# Shaping a minibinder for a bifunctional nuclease family protein

The starting design is a 64-residue minibinder that sets two strands and a helix against a bifunctional nuclease family protein from Bacillota. Nothing here is measured in a lab: structures and outcomes alike are computed.

Target sequence, possibly a single domain: MIPVKVKGVGLDLSRNPLLLLIDQEEKMVLPIGIGLNEAQLISFKLGGYFFPRPLTHDLMAAVCGHLGATINKIVVNNVHDGTYYAQIYLEQAEKEIVVDARPSDGVALALASGTPLYITEEVASHSLPFAEVVKENMEDFLDHHDDTDDDLDEDMDSDDFSGGESGGRTLH

Starting binder: RRRRRRGLLNVKNVTVFRDPETGDAFLHVEFEADDDSDTDIEELREAFEDLMVEARDKALRFLQ

The predicted pose of the binder on its target:
Amino acid sequence: MIPVKVKGVGLDLSRNPLLLLIDQEEKMVLPIGIGLNEAQLISFKLGGYFFPRPLTHDLMAAVCGHLGATINKIVVNNVHDGTYYAQIYLEQAEKEIVVDARPSDGVALALASGTPLYITEEVASHSLPFAEVVKENMEDFLDHHDDTDDDLDEDMDSDDFSGGESGGRTLH
Amino acid sequence: RRRRRRGLLNVKNVTVFRDPETGDAFLHVEFEADDDSDTDIEELREAFEDLMVEARDKALRFLQ
Repeated sequence: MIPVKVKGVGLDLSRNPLLLLIDQEEKMVLPIGIGLNEAQLISFKLGGYFFPRPLTHDLMAAVCGHLGATINKIVVNNVHDGTYYAQIYLEQAEKEIVVDARPSDGVALALASGTPLYITEEVASHSLPFAEVVKENMEDFLDHHDDTDDDLDEDMDSDDFSGGESGGRTLH
Repeated sequence: RRRRRRGLLNVKNVTVFRDPETGDAFLHVEFEADDDSDTDIEELREAFEDLMVEARDKALRFLQ
């Protein structure tokens, strides 16, 4: 098994969200297609955002702990017709329990609980060389300066005053 | 930063990856939080979706 880290989230050019896994030496990148909701949750876990209520995977980790189970590792262990599969390895009362999971849920749980991530050699064979695929960083391509441009975050082609950015966007 | 914040979430960086064999490209998008720690998760989700689309659209113009 090959240890990996979460590089982050991204998109392909058809707007499909991706989970990006990278080896510890940063020699390969594995893009895994995931759902938008899952990409959001992973991105929020990576960014360290504070939420007053536990997110789903924080709750999952807490439930495991209350039942005396330890989350030992998450493994992306298989790929079939472009679909990736993962396994969550638990230990309870000195017994190993293996739970099938989506890679997105396994990764989110790993981020919530500080659990090591791995991929199998077969899954790794679908990865791309990191140094050969990195083209350029695109610094400053988003505008951060102008109030009149803030509606880009809102995507309000109409007059956004239908209330889309009211209340919940007022900064505290 | 000294600039006006655009909302709850900002793009910190975009990296373009290209498969040398197929020419297919994909993006890594890094986000950063505003310094507001009291965030409504639904508003954060909306901002995320909009920023991902914006990053992709700008990256497409860069790649052309």

On the binder's second strand, Leu27 and Val29 form backbone hydrogen bonds with target Leu11 and Val9, while Phe26 rests on a largely hydrophobic patch. From the helix, Phe48 and Leu44 reach the surface around target Phe44. Each candidate is made from, and compared with, the best design so far, called the current lead. Mutations are always in the binder.

## Phenylalanine 31 to tyrosine, glutamate 43 to glycine

Is this candidate predicted to bind better than the current lead, worse, or the same? Worse.

Loop residue Phe31 only grazes target Val9, Ser43 and Tyr49. Tyrosine packs against that serine and hydrogen-bonds to it, but the pose shifts. Position 43 has no steady target contact either way, though glycine may weaken the binder's helix and outweigh the new bond.

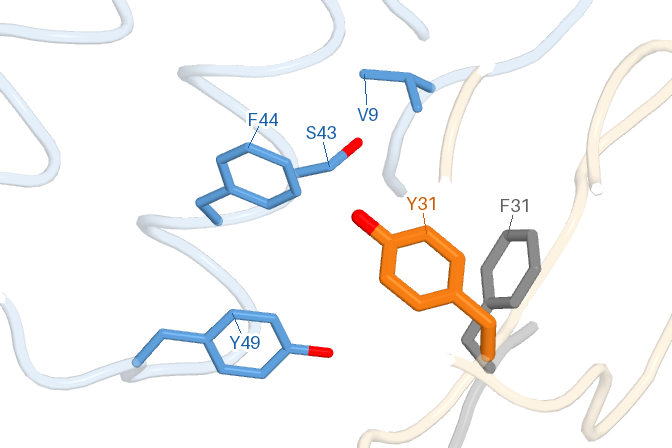
Phenylalanine 31 to tyrosine near target Val9, Ser43, Phe44 and Tyr49, with the old side chain gray, the new one orange and the target's residues blue. Here and below, any dashes link polar atoms that lie close in one sampled model; the text counts only contacts that most of the models share.

## Arginine 4 to glutamate, arginine 5 to serine

Does this pair make a better predicted binder than the current lead? No, they are on par.

Both arginines, in the N-terminal loop, just brush target Asp150, and their replacements make no steady contact. Elsewhere, binder Asp19 stops packing on target Leu128. These two positive charges seem dispensable.

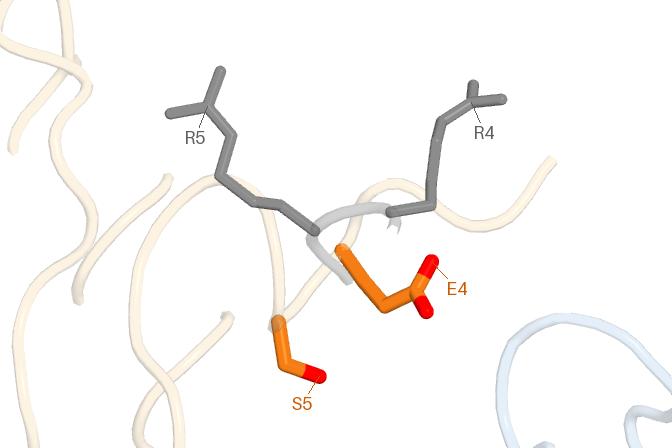
Arginine 4 to glutamate and arginine 5 to serine, with the old binder laid onto the new pose and no target residue close enough to draw.

## Threonine 15 to arginine

Is it true that this mutation would impair recognition of the target? True, recognition is predicted to suffer.

On the first strand, Thr15 lightly touches target Val134. Arginine brings a positive charge close to target Lys7, and the pose shifts. Repulsion between like charges is the probable cause.

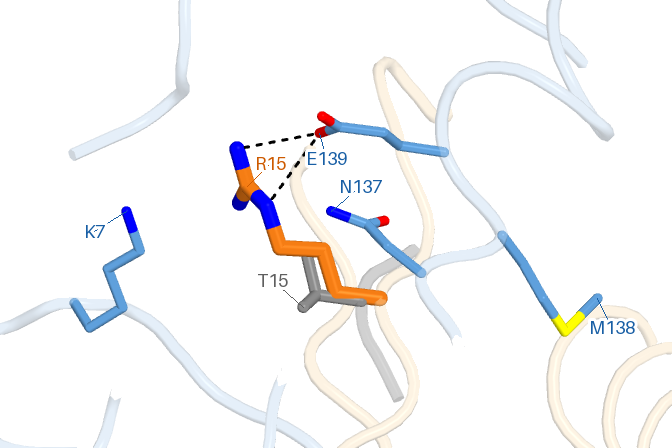
Threonine 15 to arginine near target Lys7, Asn137, Met138 and Glu139, with the old binder laid onto the new pose.

## Valine 14 to threonine, methionine 52 to serine, lysine 58 to threonine

Do these mutations raise, lower or preserve predicted binding? They lower it sharply, leaving no reliable pose.

Val14, on the first strand, skims target Glu136 and Met138. In the helix, Met52 covers target Gly10 and Leu11, while Lys58 packs on target Phe141 and hydrogen-bonds to its backbone. Short polar side chains probably cannot reach or cover these surfaces, though no single mutation can be blamed.

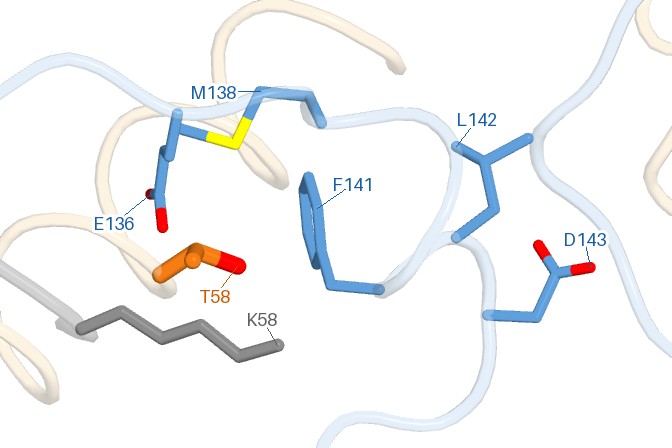
Lysine 58 to threonine near target Glu136, Met138, Phe141, Leu142 and Asp143.

## Valine 16 to leucine, glutamate 54 to lysine

Is tighter or looser binding expected after this pair? Looser.

Val16, on the first strand, hardly meets target Val133 and Val134; leucine packs on both and forms backbone hydrogen bonds with them. Helix position 54 stays marginal, near target Leu142. As the pose shifts, binder Phe31 gains packing on target Ser43, but binder Phe26 loses target Pro31. The local gains may come at the expense of the overall fit.

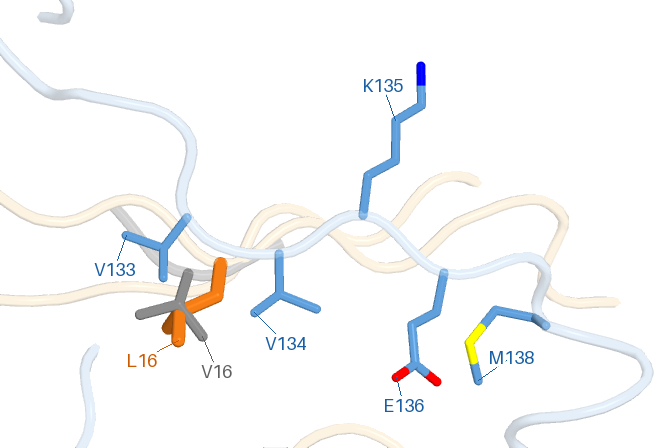
Valine 16 to leucine beside target Val133, Val134, Lys135, Glu136 and Met138.

## Arginine 5 to serine

Is predicted binding up, down or flat with this mutation alone? Flat.

The loop loses its faint touch on target Asp150, and binder Arg56 loses its hydrogen bond to the backbone of target Leu13, with no evident cost. Arg5 again looks unimportant.

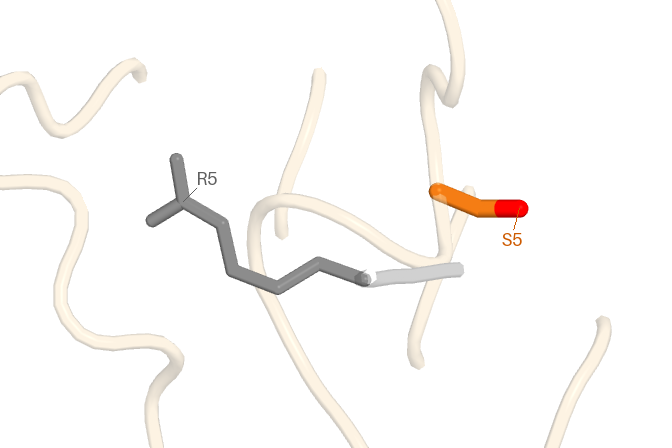
Arginine 5 to serine, with the old binder laid onto the new pose and no target residue within drawing range.

## Valine 16 to leucine

On its own, does this mutation leave predicted binding better, worse or the same? Worse.

Leucine turns valine's glancing contact into packing and a backbone hydrogen bond with target Val134, and again the pose shifts. The mutation is thus unfavorable even without Lys54. Valine's beta-branched shape suits strands, which may matter more here than added bulk.

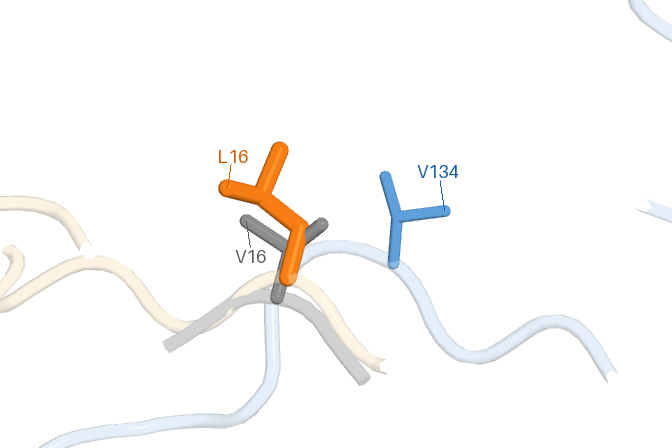
Valine 16 to leucine beside target Val134, with the old binder laid onto the new pose.

## Aspartate 40 to threonine, arginine 45 to lysine, arginine 56 to tyrosine

Is this candidate expected to outperform the current lead? Yes, it is the better predicted binder, and all three mutations carry forward.

Loop position 40 makes no steady contact either way. In the helix, Lys45 keeps arginine's packing and backbone hydrogen bond with target Gln40. Tyr56 retains the packing on target Leu11 and Arg15 and the hydrogen bond to target Leu13's backbone. It also packs on that leucine, which binder Leu60 now leaves. A neutral ring plausibly suits two leucines and an arginine better than a positive charge does, but its contribution is not isolated.

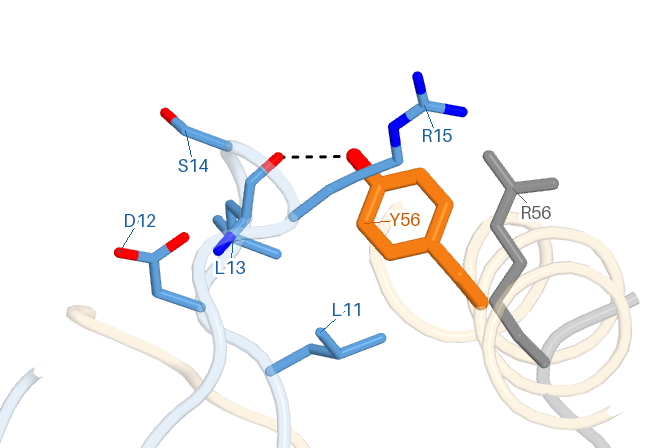
Arginine 56 to tyrosine beside target Leu11, Asp12, Leu13, Ser14 and Arg15.

## Arginine 2 to lysine, leucine 27 to tyrosine

Would this pair impair recognition? Yes, severely in the prediction, which finds no dependable pose.

Arg2, in the N-terminal loop, has no steady contact. Leu27 both packs on target Leu11 and pairs with its backbone. A bulky tyrosine may crowd this junction between strands, making it the likelier culprit.

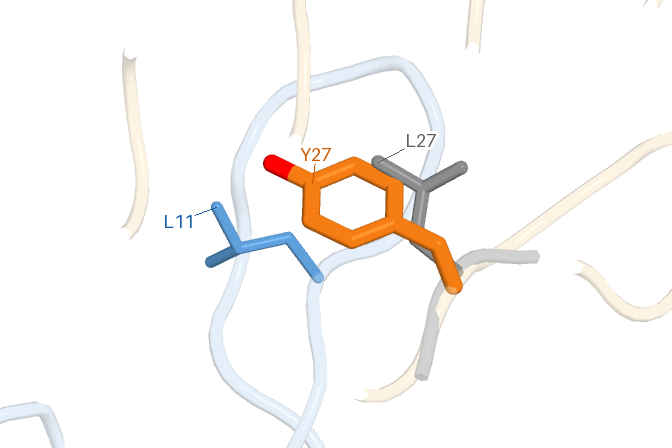
Leucine 27 to tyrosine beside target Leu11.

## Leucine 9 to glutamine, leucine 44 to valine, alanine 55 to methionine

Consider these three mutations: do they raise, lower or preserve predicted binding? They lower it greatly, and no convincing pose emerges.

Loop residue Leu9 rests on target Phe44, and helix residue Leu44 fits against target Phe44, Tyr49 and Phe51. Polar glutamine and shorter valine probably serve this aromatic cluster poorly. Ala55 has no steady target contact, but methionine could crowd the helix's packing. The effects cannot be separated.

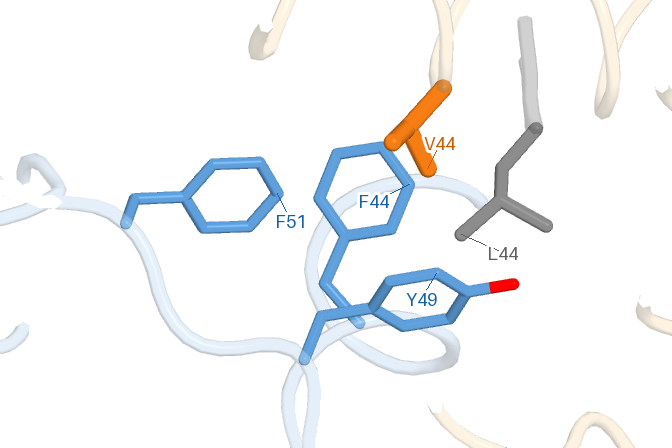
Leucine 44 to valine beside target Phe44, Tyr49 and Phe51.

## Arginine 3 to phenylalanine

Tighter or looser predicted binding after this mutation? Neither, really.

In the current lead, this loop position has no steady target contact, and phenylalanine finds none. The pose shifts, with binder Val14 trading target Met138 for Phe141. A ring without a partner appears to add little.

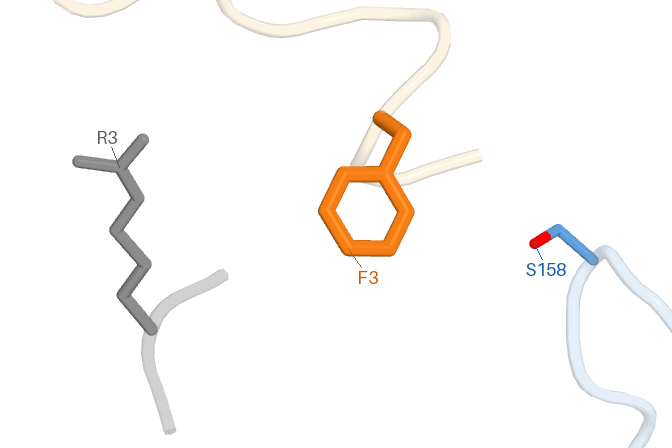
Arginine 3 to phenylalanine near target Ser158, with the old binder laid onto the new pose.

## Arginine 5 to leucine, phenylalanine 48 to tyrosine, leucine 63 to alanine

Up, down or flat for predicted binding? Far down, without a trustworthy pose.

Helix residue Phe48 nestles among target Val9, Leu36, Ala39, Gln40, Ser43 and Phe44, where an added hydroxyl may lack room or a hydrogen-bond partner. Shortening Leu63, near the helix's end, probably sacrifices packing on target Leu13. Arg5 has no steady contact and tolerated serine, so suspicion falls mainly on the other two.

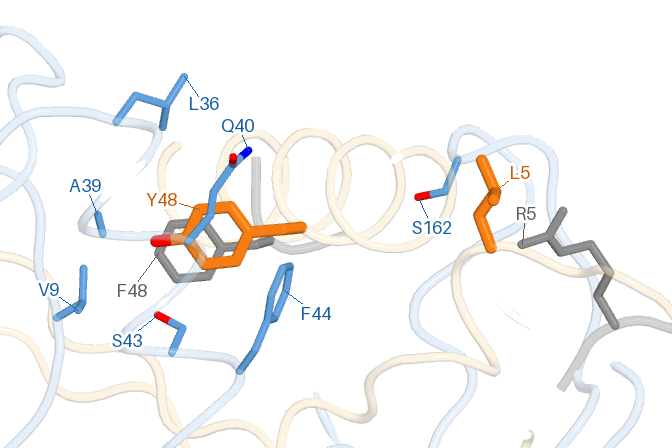
Phenylalanine 48 to tyrosine and arginine 5 to leucine, with target Val9, Leu36, Ala39, Gln40, Ser43, Phe44 and Ser162.

## Arginine 3 to asparagine, phenylalanine 26 to glutamate

Is this candidate predicted to be better than the current lead, worse, or the same? Much worse, with no credible pose.

Arg3 has no steady contact and has already tolerated phenylalanine. Phe26, on the second strand, lies against target Leu18, Leu20, Val29 and Phe130. Replacing its ring with a charge in such greasy surroundings most likely explains the loss.

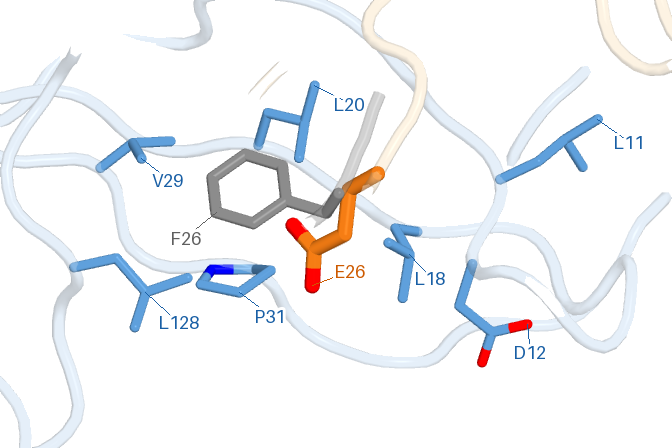
Phenylalanine 26 to glutamate among target Leu11, Asp12, Leu18, Leu20, Val29, Pro31 and Leu128.

## Histidine 28 to glutamine, aspartate 35 to proline, threonine 39 to proline

Do these mutations give a better predicted binder? No, the candidate is level with the current lead.

On the second strand, glutamine keeps histidine's hydrogen bond to the backbone of target Lys7 and its packing on target Lys7 and Leu20, losing only target Gly8. It seems an adequate substitute. Loop positions 35 and 39 have no steady target contact before or after.

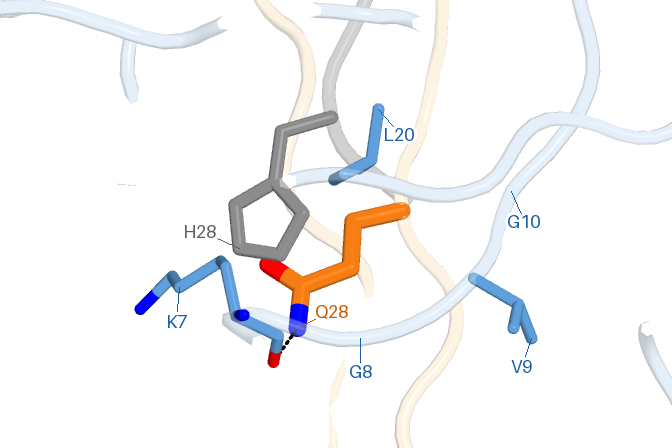
Histidine 28 to glutamine beside target Lys7, Gly8, Val9, Gly10 and Leu20.

## Phenylalanine 17 to lysine, phenylalanine 62 to tyrosine

Is it true that this pair would impair recognition? True, according to the prediction.

Phe17, on the first strand, packs on target Phe130. Lysine keeps that contact and adds target Val133, but a charged chain may suit these hydrophobic partners less well. Helix position 62 moves from target Val134 to Met138. Binder His28 also loses its hydrogen bond to target Lys7 and its packing on target Gly8. Either mutation could be responsible.

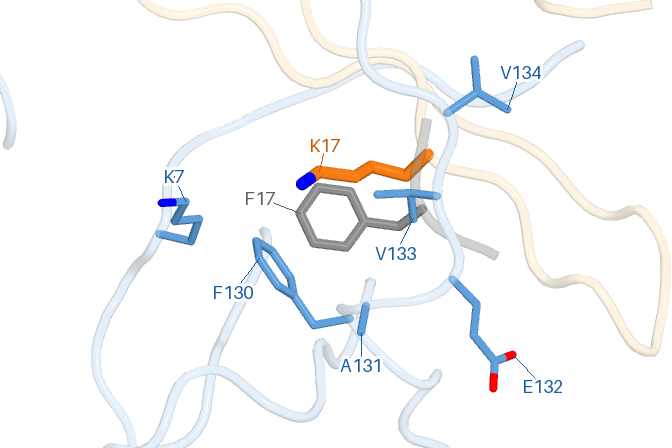
Phenylalanine 17 to lysine near target Lys7, Phe130, Ala131, Glu132, Val133 and Val134.

## Valine 11 to lysine

Does this mutation raise, lower or preserve predicted binding? It raises it, and Lys11 joins the current lead.

Loop residue Val11 only grazes target Met138, and lysine makes no steady contact. The pose shifts, but the contacts do not explain the gain.

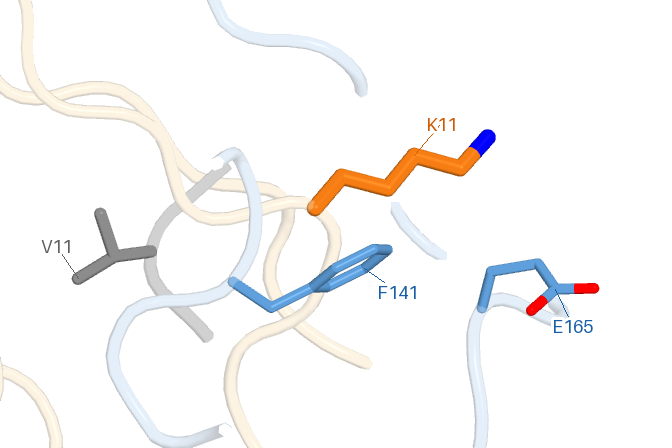
Valine 11 to lysine near target Phe141 and Glu165, with the old binder laid onto the new pose.

## Aspartate 19 to tyrosine, histidine 28 to leucine

Tighter or looser predicted binding after this pair? Tighter, and both mutations are kept.

Asp19, on the first strand, scarcely reaches target Leu128. Tyrosine packs on target Leu128 and Pro129 and hydrogen-bonds to the proline's backbone. His28 by now only packs on target Lys7, Gly8 and Leu20, and leucine keeps these contacts as the pose shifts. Both mutations plausibly match nonpolar surfaces better, though neither is tested alone.

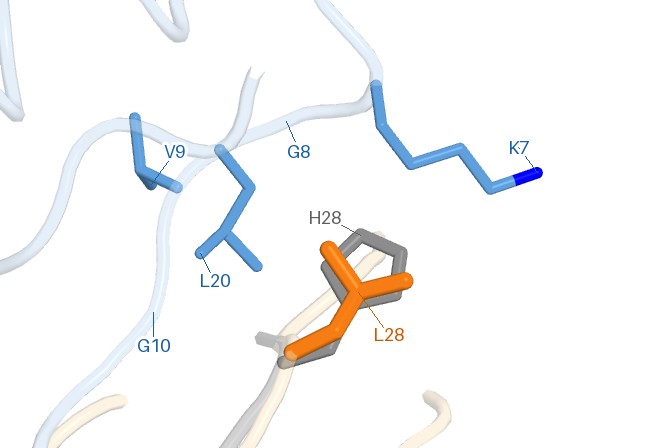
Histidine 28 to leucine beside target Lys7, Gly8, Val9, Gly10 and Leu20.

## What this target wants from a binder

The best design overall carries Lys11, Tyr19, Leu28, Thr40, Lys45 and Tyr56. It is predicted to bind far better than the starting design, through a confidently modelled interface.

Final binder: RRRRRRGLLNKKNVTVFRYPETGDAFLLVEFEADDDSDTTIEELKEAFEDLMVEAYDKALRFLQ

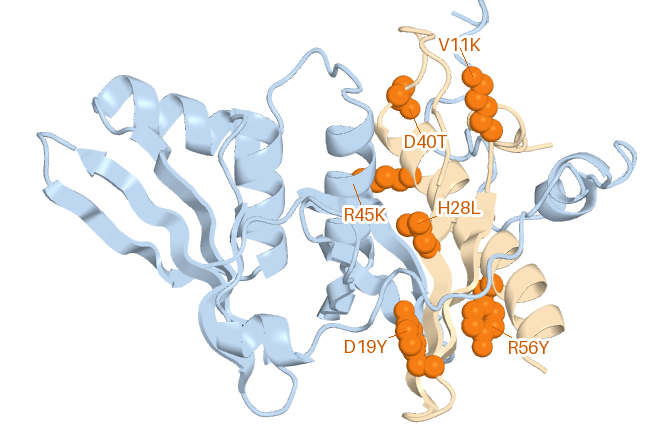
The whole final complex, with the target pale blue, the binder pale orange and side chains that differ from the start as orange spheres.

The predictions favor a binder that pairs its backbone with target Val9 and Leu11 through Val29 and Leu27, then covers the surrounding hydrophobic surfaces. Phe26 serves the patch around target Leu18 and Leu20, Phe48 the hollow by target Val9 and Phe44, and Leu44 the aromatic cluster. Met52 and Leu63 supply long nonpolar side chains for target Leu11 and Leu13, while Phe17 and Lys58 meet target Phe130 and Phe141.

At the edges, they favor designs with tyrosines at 19 and 56, each combining packing with a hydrogen bond to the target's backbone, along with leucine at 28 and lysine at 11. The N-terminal arginines at 3 to 5 appear replaceable.

They disfavor arginine at 15, near target Lys7, and leucine at 16. Less certainly, since these mutations come in groups, they warn against charge at 17 or 26, tyrosine at 27 or 48, and shorter side chains at 44, 52, 58 or 63.